The starting design is a helical minibinder of 63 residues, and its target is a lipocalin family protein from Flavobacteriaceae.

Target sequence: MKYYRIILLSFIVIFSSCSNKTENEESNSNLIGNWRFVSETYDGEVLESSECEGEQRISFKNDSTYISTWRPGIPNPPETPPCELEQFSGLFNNNEMKISFFLENDTDFTNPTQTVTILTLSESSLIYQTTRRRSFEDDESTISILTWTKIE

Starting binder sequence: MKEELKKLFEEFKKAFKEVLKERGIDEKKVSDEDIYRSFQRWYKLGGSDDLLTRIVNEALKRQ

The predicted pose of the binder on its target:
Amino acid sequence: MKYYRIILLSFIVIFSSCSNKTENEESNSNLIGNWRFVSETYDGEVLESSECEGEQRISFKNDSTYISTWRPGIPNPPETPPCELEQFSGLFNNNEMKISFFLENDTDFTNPTQTVTILTLSESSLIYQTTRRRSFEDDESTISILTWTKIE
Amino acid sequence: MKEELKKLFEEFKKAFKEVLKERGIDEKKVSDEDIYRSFQRWYKLGGSDDLLTRIVNEALKRQ
């Protein structure tokens, strides 16, 4: 069946071109919405997570604001629903394959709190890489990869 | 907690308490559990030096 091989190659080329152009010009359209946490890989190891990590969220809005929720840093937080979650908000921008996060009062977008590199952004999947600090006093860091799925 | 994250937390706790001291606030005002909560929040936000003051302020509001 020679047709399936030709169709596959055309499919790959078309997607590659559209993906790059779409990422540069329309990346905000796919990013906007509500995302559910799936996993984090820290320094190459998948971090252990409970059902309540799966309730963590990031929401990106058209007005350049974001809201995220996390499991709190308390002793023995619930591992299954009903979960305890802690919320914060701020500003973001998305330029090419990067998302930068800002405090809510940084309206000039000058001092990001975090900048992440997008590895995958589609209608349903957001995977990004971020630098994780290993020391407060030293200049040591590692890489985390976070995986999110869209839940609109 | 990984050993390097334990070291990072101890360093964060020291820096957190130094901010309290600079403001004339008794370090006993914020429990170690609240400092750990602040550490996790700081870490997930990106762990930047610029976040430290905001994180301390939020912890003080919870007291």

Binder helix 1 lays Leu8, Glu11 and Ala15 against target Phe136. Helix 2 reaches target Trp70, Phe88, Arg132 and the loop around Gly73. From helix 3, Asp49 forms a salt bridge with target Arg133, while Leu51 and Arg54 rest on target Thr113 and Leu103, respectively. Nothing here has been assayed: the structures and all effects on binding are computed.

The first mutant, Lys44Arg in helix 2, is predicted to bind better. The lysine lies against target Trp70 and hydrogen-bonds to target Gln56. Arginine keeps Trp70 and trades Gln56 for packing against target Phe88 and hydrogen bonds with target Arg71 and Gln114. Its flat guanidinium group may suit this aromatic patch, and the mutant becomes the baseline.

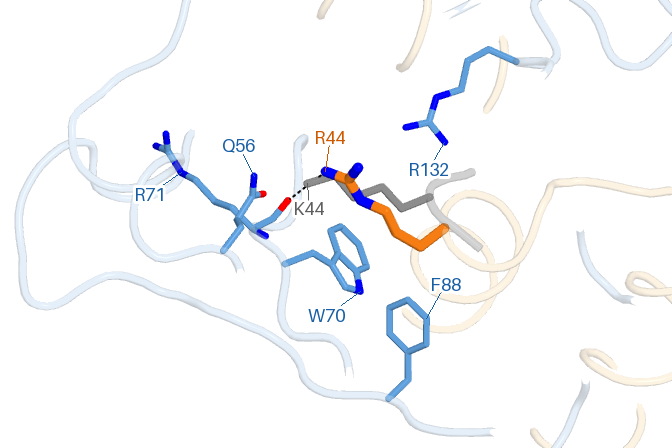
Lys44Arg, with the old side chain gray, the new one orange, and target Gln56, Trp70, Arg71, Phe88 and Arg132 blue. Here and below, any dashes link polar atoms that lie close in one sampled model; the text goes by what most predictions agree on, which may be fewer bonds.

With Leu52Glu in helix 3, predicted affinity falls. The leucine only grazes target Phe136, but glutamate finds no lasting partner and the binder shifts on the target. A charge may disturb the hydrophobic packing that positions this helix, and Leu52 stays.

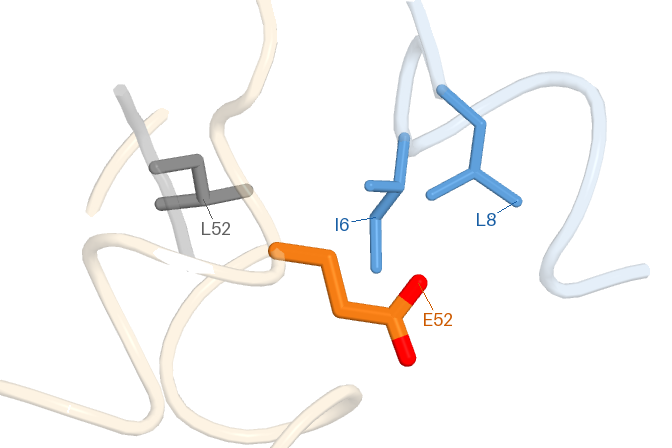
Leu52Glu, with the old binder overlaid on the new pose and target Ile6 and Leu8 drawn.

Leu51Ala, next door, has a negative predicted effect and is dropped. Leucine reaches target Thr113, whereas alanine holds no consistent contact. The lost packing is the likely cost, at least with these neighbouring side chains.

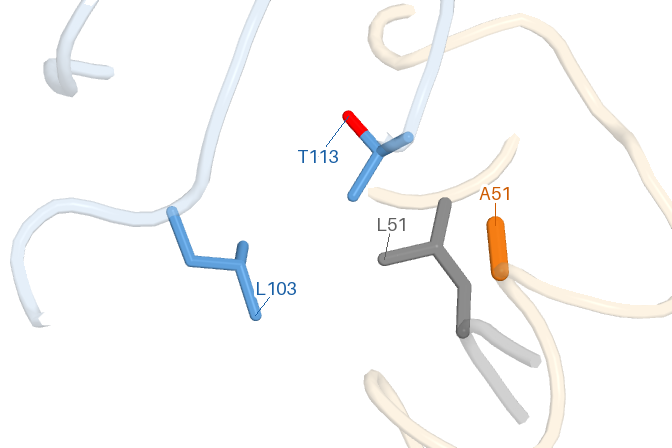
Leu51Ala beside target Leu103 and Thr113.

Phe39Arg in helix 2 is predicted to diminish binding. The ring's contact with target Ile74 gives way to a hydrogen bond to the backbone of target Arg134, and binder Leu8 and Glu11 come off target Phe136. The new bond apparently cannot repay the lost hydrophobic contact, so Phe39 remains.

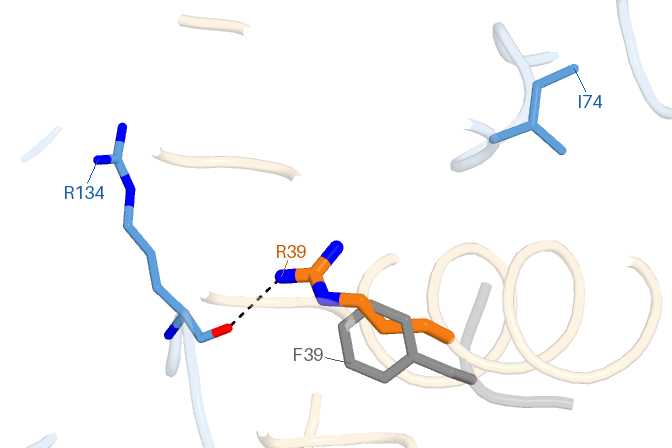
Phe39Arg with target Ile74 and Arg134.

Predicted affinity falls sharply with Arg54Phe in helix 3. Arginine lies along target Leu103 and hydrogen-bonds to the backbone of target Asn111, and phenylalanine does neither. Binder Leu45 and Leu51 also lose target Thr113, which suggests that the rigid ring fits badly enough to unsettle its neighbours. The baseline stands.

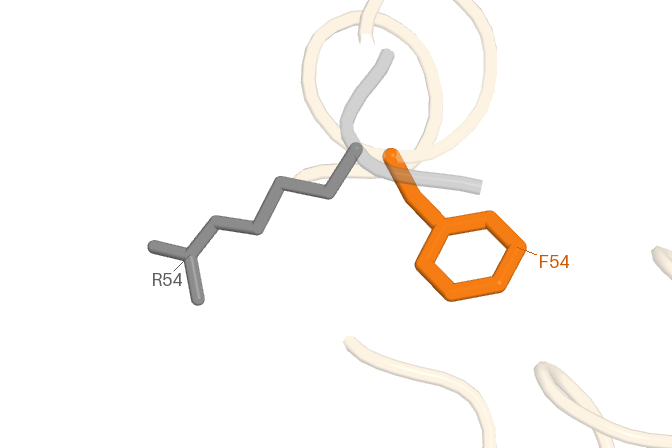
Arg54Phe, with the old binder overlaid on the new pose and no target residue near enough to draw.

Lys14Glu in helix 1 leaves predicted affinity about the same and is not kept. Neither side chain engages the target consistently, which probably explains why even a charge reversal is tolerated.

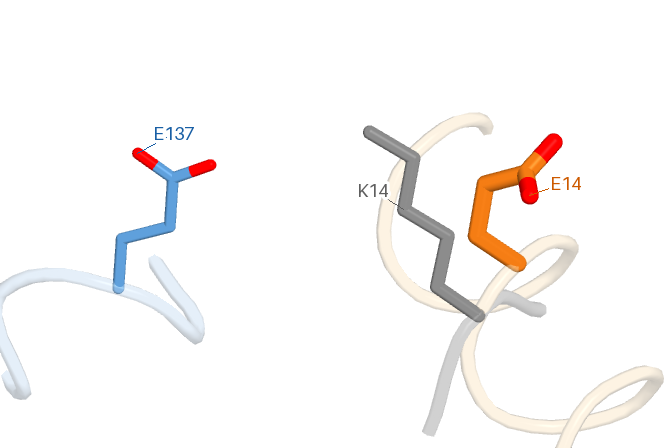
Lys14Glu and target Glu137.

The Phe12Met mutant, also in helix 1, is predicted to bind worse. Both side chains touch target Phe136, but with methionine, binder Ala15 loses its own contact with that ring, despite gains for binder Met1 and Leu8. Phenylalanine may form a better-shaped seat for the target ring, and it is retained.

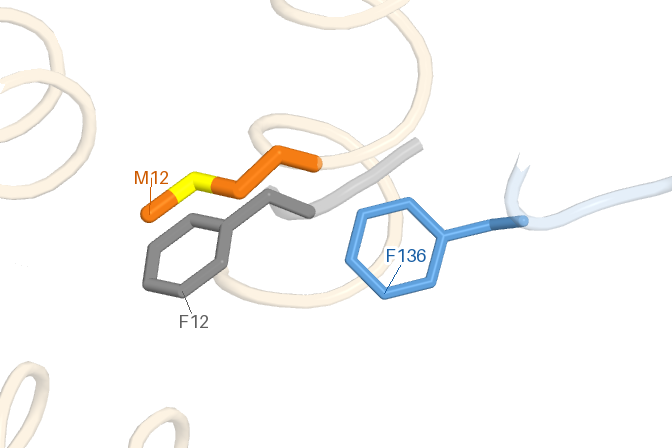
Phe12Met next to target Phe136.

For Arg41Lys in helix 2, the predicted effect is roughly neutral. Arginine only brushes target Phe88 and Leu103, while lysine settles against Phe88. Exchanging one long, positive side chain for another seems to alter too little to matter, and the baseline is unchanged.

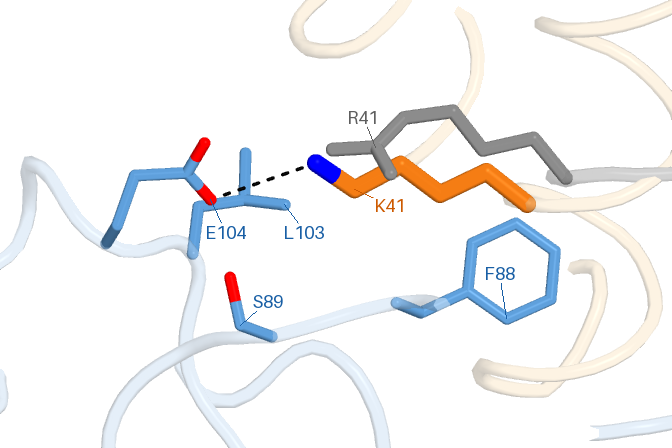
Arg41Lys with target Phe88, Ser89, Leu103 and Glu104.

Leu45Gln, at the end of helix 2, is predicted to boost binding. Both residues hydrogen-bond to target Thr113 through their backbone, but glutamine also lies against target Phe88, which leucine does not do in the baseline. Its longer reach and polar tip may suit a site where an aromatic ring borders polar groups. Gln45 joins Arg44 in the baseline.

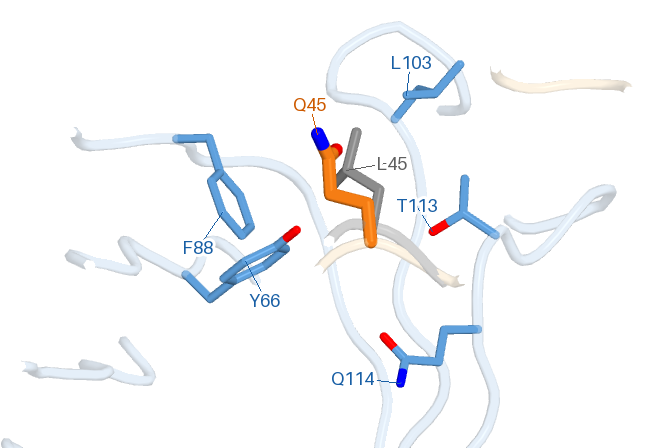
Leu45Gln among target Tyr66, Phe88, Leu103, Thr113 and Gln114.

Tyr43Gln in helix 2 lowers predicted affinity and is set aside. Tyrosine rests against target Arg132, whereas glutamine holds it only through a hydrogen bond from the binder backbone. Binder Tyr36 also loses target Ile74. The neutral amide seems to give up the ring's packing without offering a side-chain interaction in return.

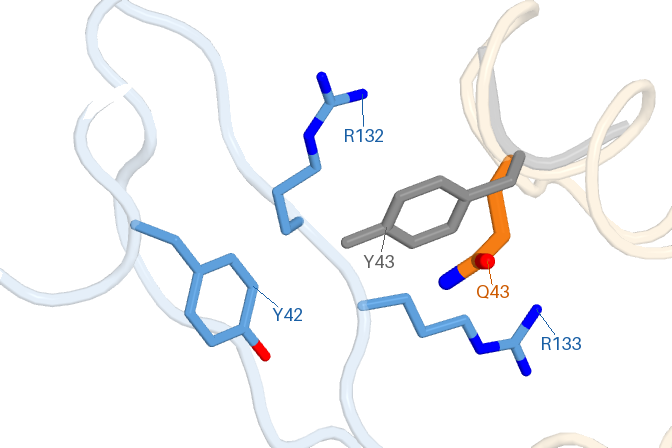
Tyr43Gln with target Tyr42, Arg132 and Arg133.

Together, Glu11Met and Gln45Thr have a strongly negative predicted effect. In helix 1, methionine touches target Ser135 and Phe136 but cannot reproduce glutamate's hydrogen bond to the Phe136 backbone. In helix 2, the short, branched threonine loses target Phe88 and the backbone bond to target Thr113, and nearby binder Gly47 releases target Arg133. Either edit could be responsible, and neither is kept.

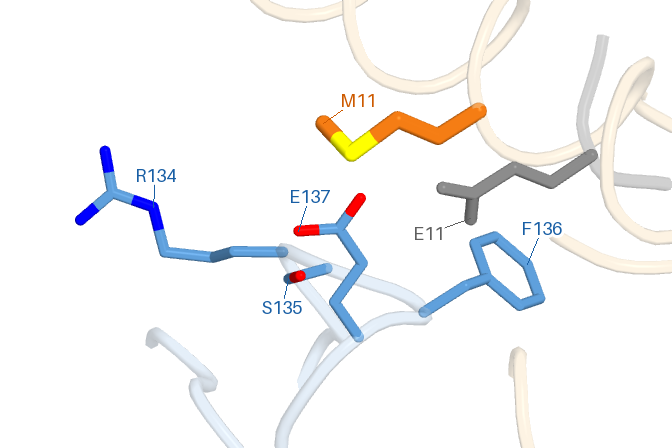
Glu11Met along target Arg134, Ser135, Phe136 and Glu137.

The helix 1 pair Glu4Gln and Glu11Asp is predicted to bind about as well as the baseline. The binder repositions, and its residue 4 exchanges a hydrogen bond to target Tyr42 and a salt bridge with target Arg134 for contacts with target Val46 and Leu47. Asp11 preserves the bond to the target Phe136 backbone and adds one to target Ser135, but sits near the like charge of target Glu137. Gains and losses may cancel, and the pair is not adopted.

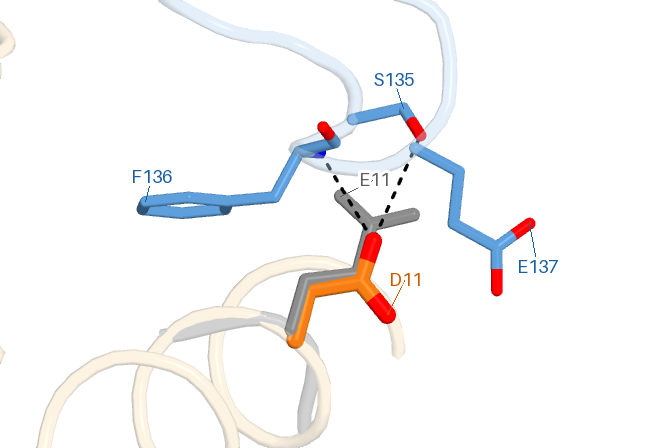
Glu11Asp with target Ser135, Phe136 and Glu137, the old binder overlaid on the new pose.

Ser48Pro, in the loop between helices 2 and 3, is predicted to bind far worse. Serine skims target Arg133 and proline skims target Thr113, so direct contacts hardly explain the size of the loss. Proline may force a different shape on the turn, consistent with binder Gln45 losing its backbone bond to Thr113. Ser48 stays.

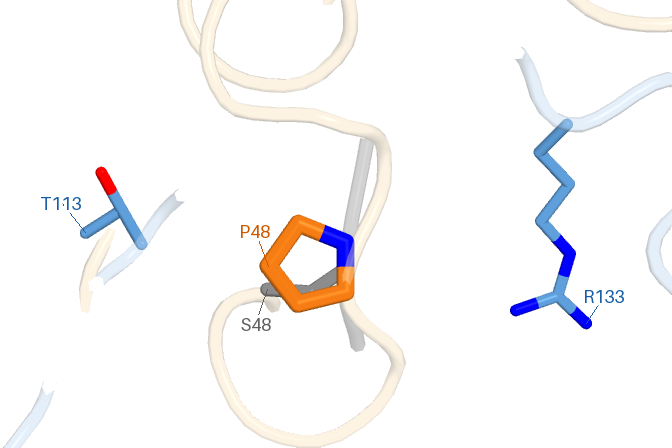
Ser48Pro with target Thr113 and Arg133.

Predicted affinity falls when Arg44Glu is combined with Leu51Met. Glutamate replaces a like-charge approach to target Arg132 with a salt bridge, but abandons target Trp70 and Phe88. Methionine makes fuller contact with target Thr113, while binder Gln45 loses its bond there. The aromatic packing may be worth more than the charge pair, though the edits are not separated. Both are discarded.

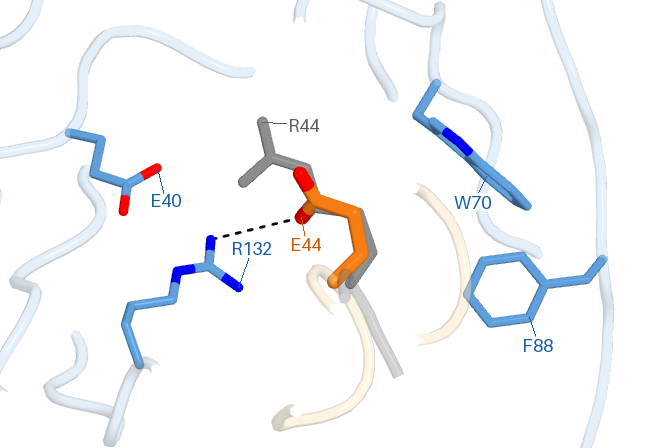
Arg44Glu amid target Glu40, Trp70, Phe88 and Arg132.

Gln40Asn in helix 2 has a positive predicted effect. Glutamine simply leans on target Pro72. Asparagine keeps that contact, adds target Ile74 and hydrogen-bonds to the target backbone at Gly73 and Ile74. Being one methylene shorter appears to put the amide at a good distance from this loop, and Asn40 enters the baseline.

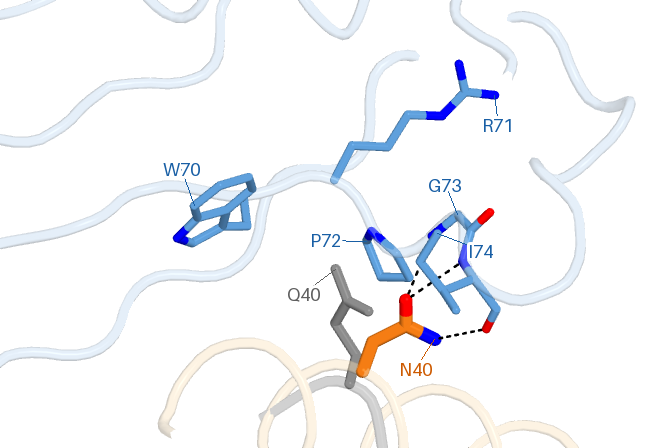
Gln40Asn alongside target Trp70, Arg71, Pro72, Gly73 and Ile74.

With Arg41Leu and Tyr43Asp, both in helix 2, predicted affinity rises. Leucine gives up arginine's salt bridge with target Glu86 and its bond to the target Gln87 backbone, and sits against target Phe88. Aspartate replaces tyrosine's contacts with target Glu40, Ile74 and Arg132 by a salt bridge to Arg132, which the earlier glutamine could not form. Both pairings make chemical sense, but the binder also moves, and the credit cannot be divided. Both edits are carried forward.

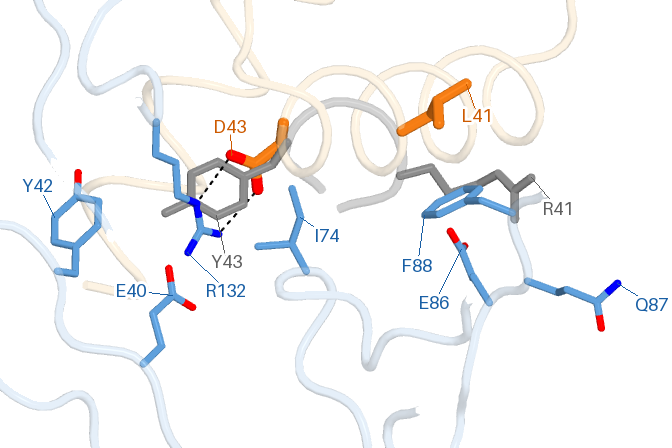
Tyr43Asp and Arg41Leu with target Glu40, Ile74, Glu86, Phe88 and Arg132.

Arg54Leu makes little difference to predicted affinity. Arginine lies against target Leu103 and Asn111 and bonds to the target backbone at Asn111 and Pro112, while leucine makes only glancing contact. New contacts elsewhere, including binder Arg44 with target Phe88, may compensate. The site seems to accept leucine more readily than it did phenylalanine on an earlier baseline, but the edit is not adopted.

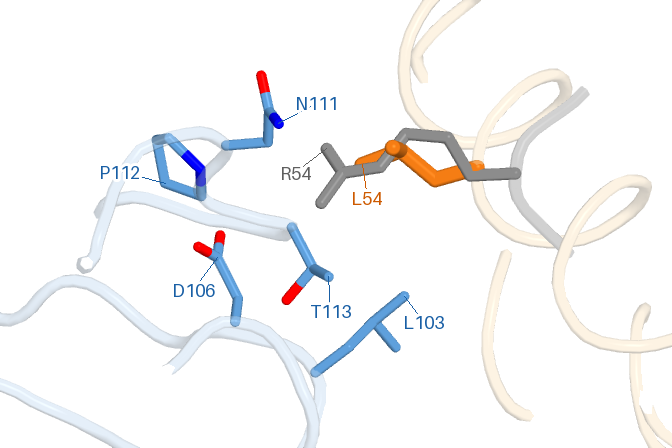
Arg54Leu near target Leu103, Asp106, Asn111, Pro112 and Thr113.

Predicted binding holds about level with Arg37Lys in helix 2. Arginine forms a salt bridge with target Glu86, and lysine stays against the same residue without a defined bridge. A positive charge nearby may be enough, and the baseline keeps Arg37.

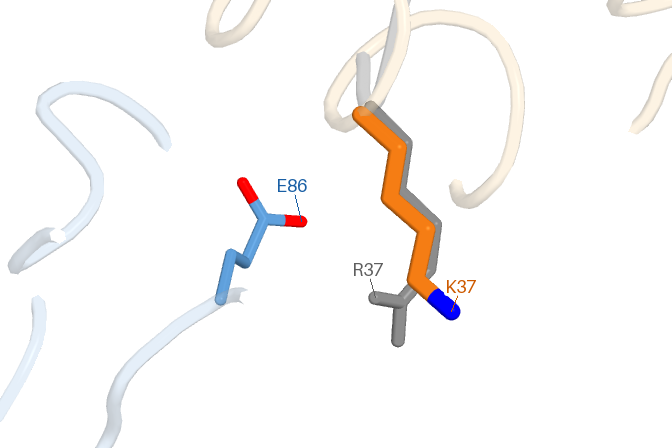
Arg37Lys beside target Glu86.

The mutant carrying Tyr36Lys, Leu51Ala and Arg54Leu is predicted to bind better and becomes the baseline. In helix 2, lysine still touches target Ile74 but loses tyrosine's bond to its backbone and the contact with target Pro75. Binder Asn40 meanwhile regains its bonds to the target backbone at Gly73 and Ile74, perhaps because the ring has made room. In helix 3, Ala51 and Leu54 both meet target Thr113, and Leu54 also meets target Asn111. Alone, Leu51Ala was unfavorable on an earlier baseline and Arg54Leu was neutral, so the gain may come from Lys36, from the smaller side chains fitting together, or from both.

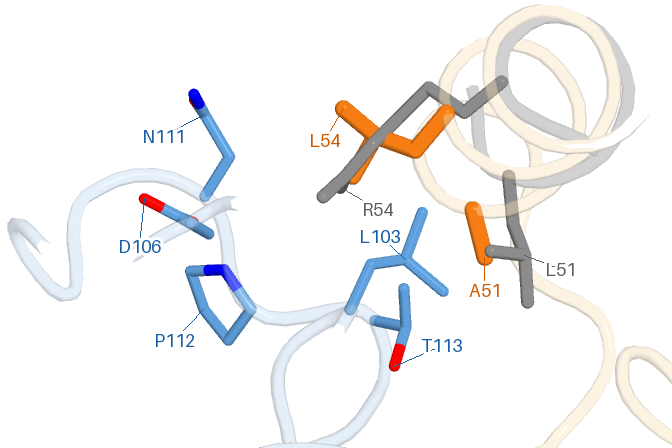
Arg54Leu and Leu51Ala facing target Leu103, Asp106, Asn111, Pro112 and Thr113.

This mutant is the best design overall, predicted to bind far better than the start and with a confidently modelled interface. It carries Tyr36Lys, Gln40Asn, Arg41Leu, Tyr43Asp, Lys44Arg, Leu45Gln, Leu51Ala and Arg54Leu.

Final binder sequence: MKEELKKLFEEFKKAFKEVLKERGIDEKKVSDEDIKRSFNLWDRQGGSDDALTLIVNEALKRQ

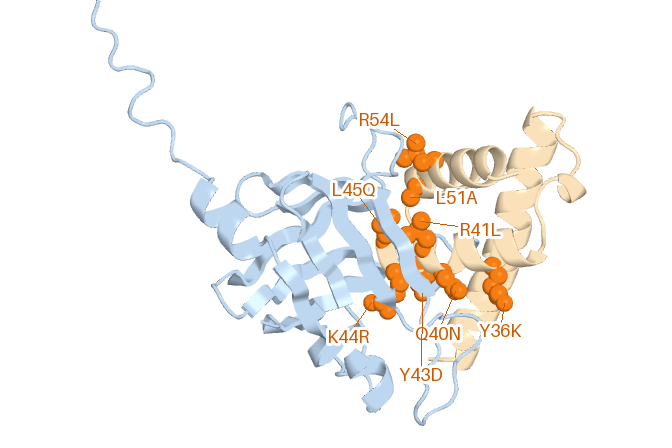
The final complex, with the target pale blue, the binder pale orange and the side chains that differ from the start as orange spheres.

The predictions favor an interface carried by binder helix 2. The clearest evidence, from single edits, supports arginine at 44 against target Trp70, asparagine at 40 bonding to the target backbone at Gly73 and Ile74, and glutamine at 45, which ends up bonded to target Tyr66 and Thr113. A hydrophobic residue at 41 on target Phe88 and an acid at 43 opposite target Arg132 are favored as a pair. Phenylalanine at 39 covers target Ile74, and either arginine or lysine serves at 37 near target Glu86.

On the flanks, the predictions favor surrounding target Phe136 with binder Leu8, Phe12, Ala15 and Leu52, with an acid at 11 to bond to its backbone. Small or aliphatic side chains at 51 and 54 suit target Thr113, although Ala51 is supported only in company with Leu54 and Lys36. The changes to avoid in the binder are charged replacements at 39 or 52, methionine at 12, glutamine at 43 and, above all, proline at 48, phenylalanine at 54, or methionine at 11 combined with threonine at 45.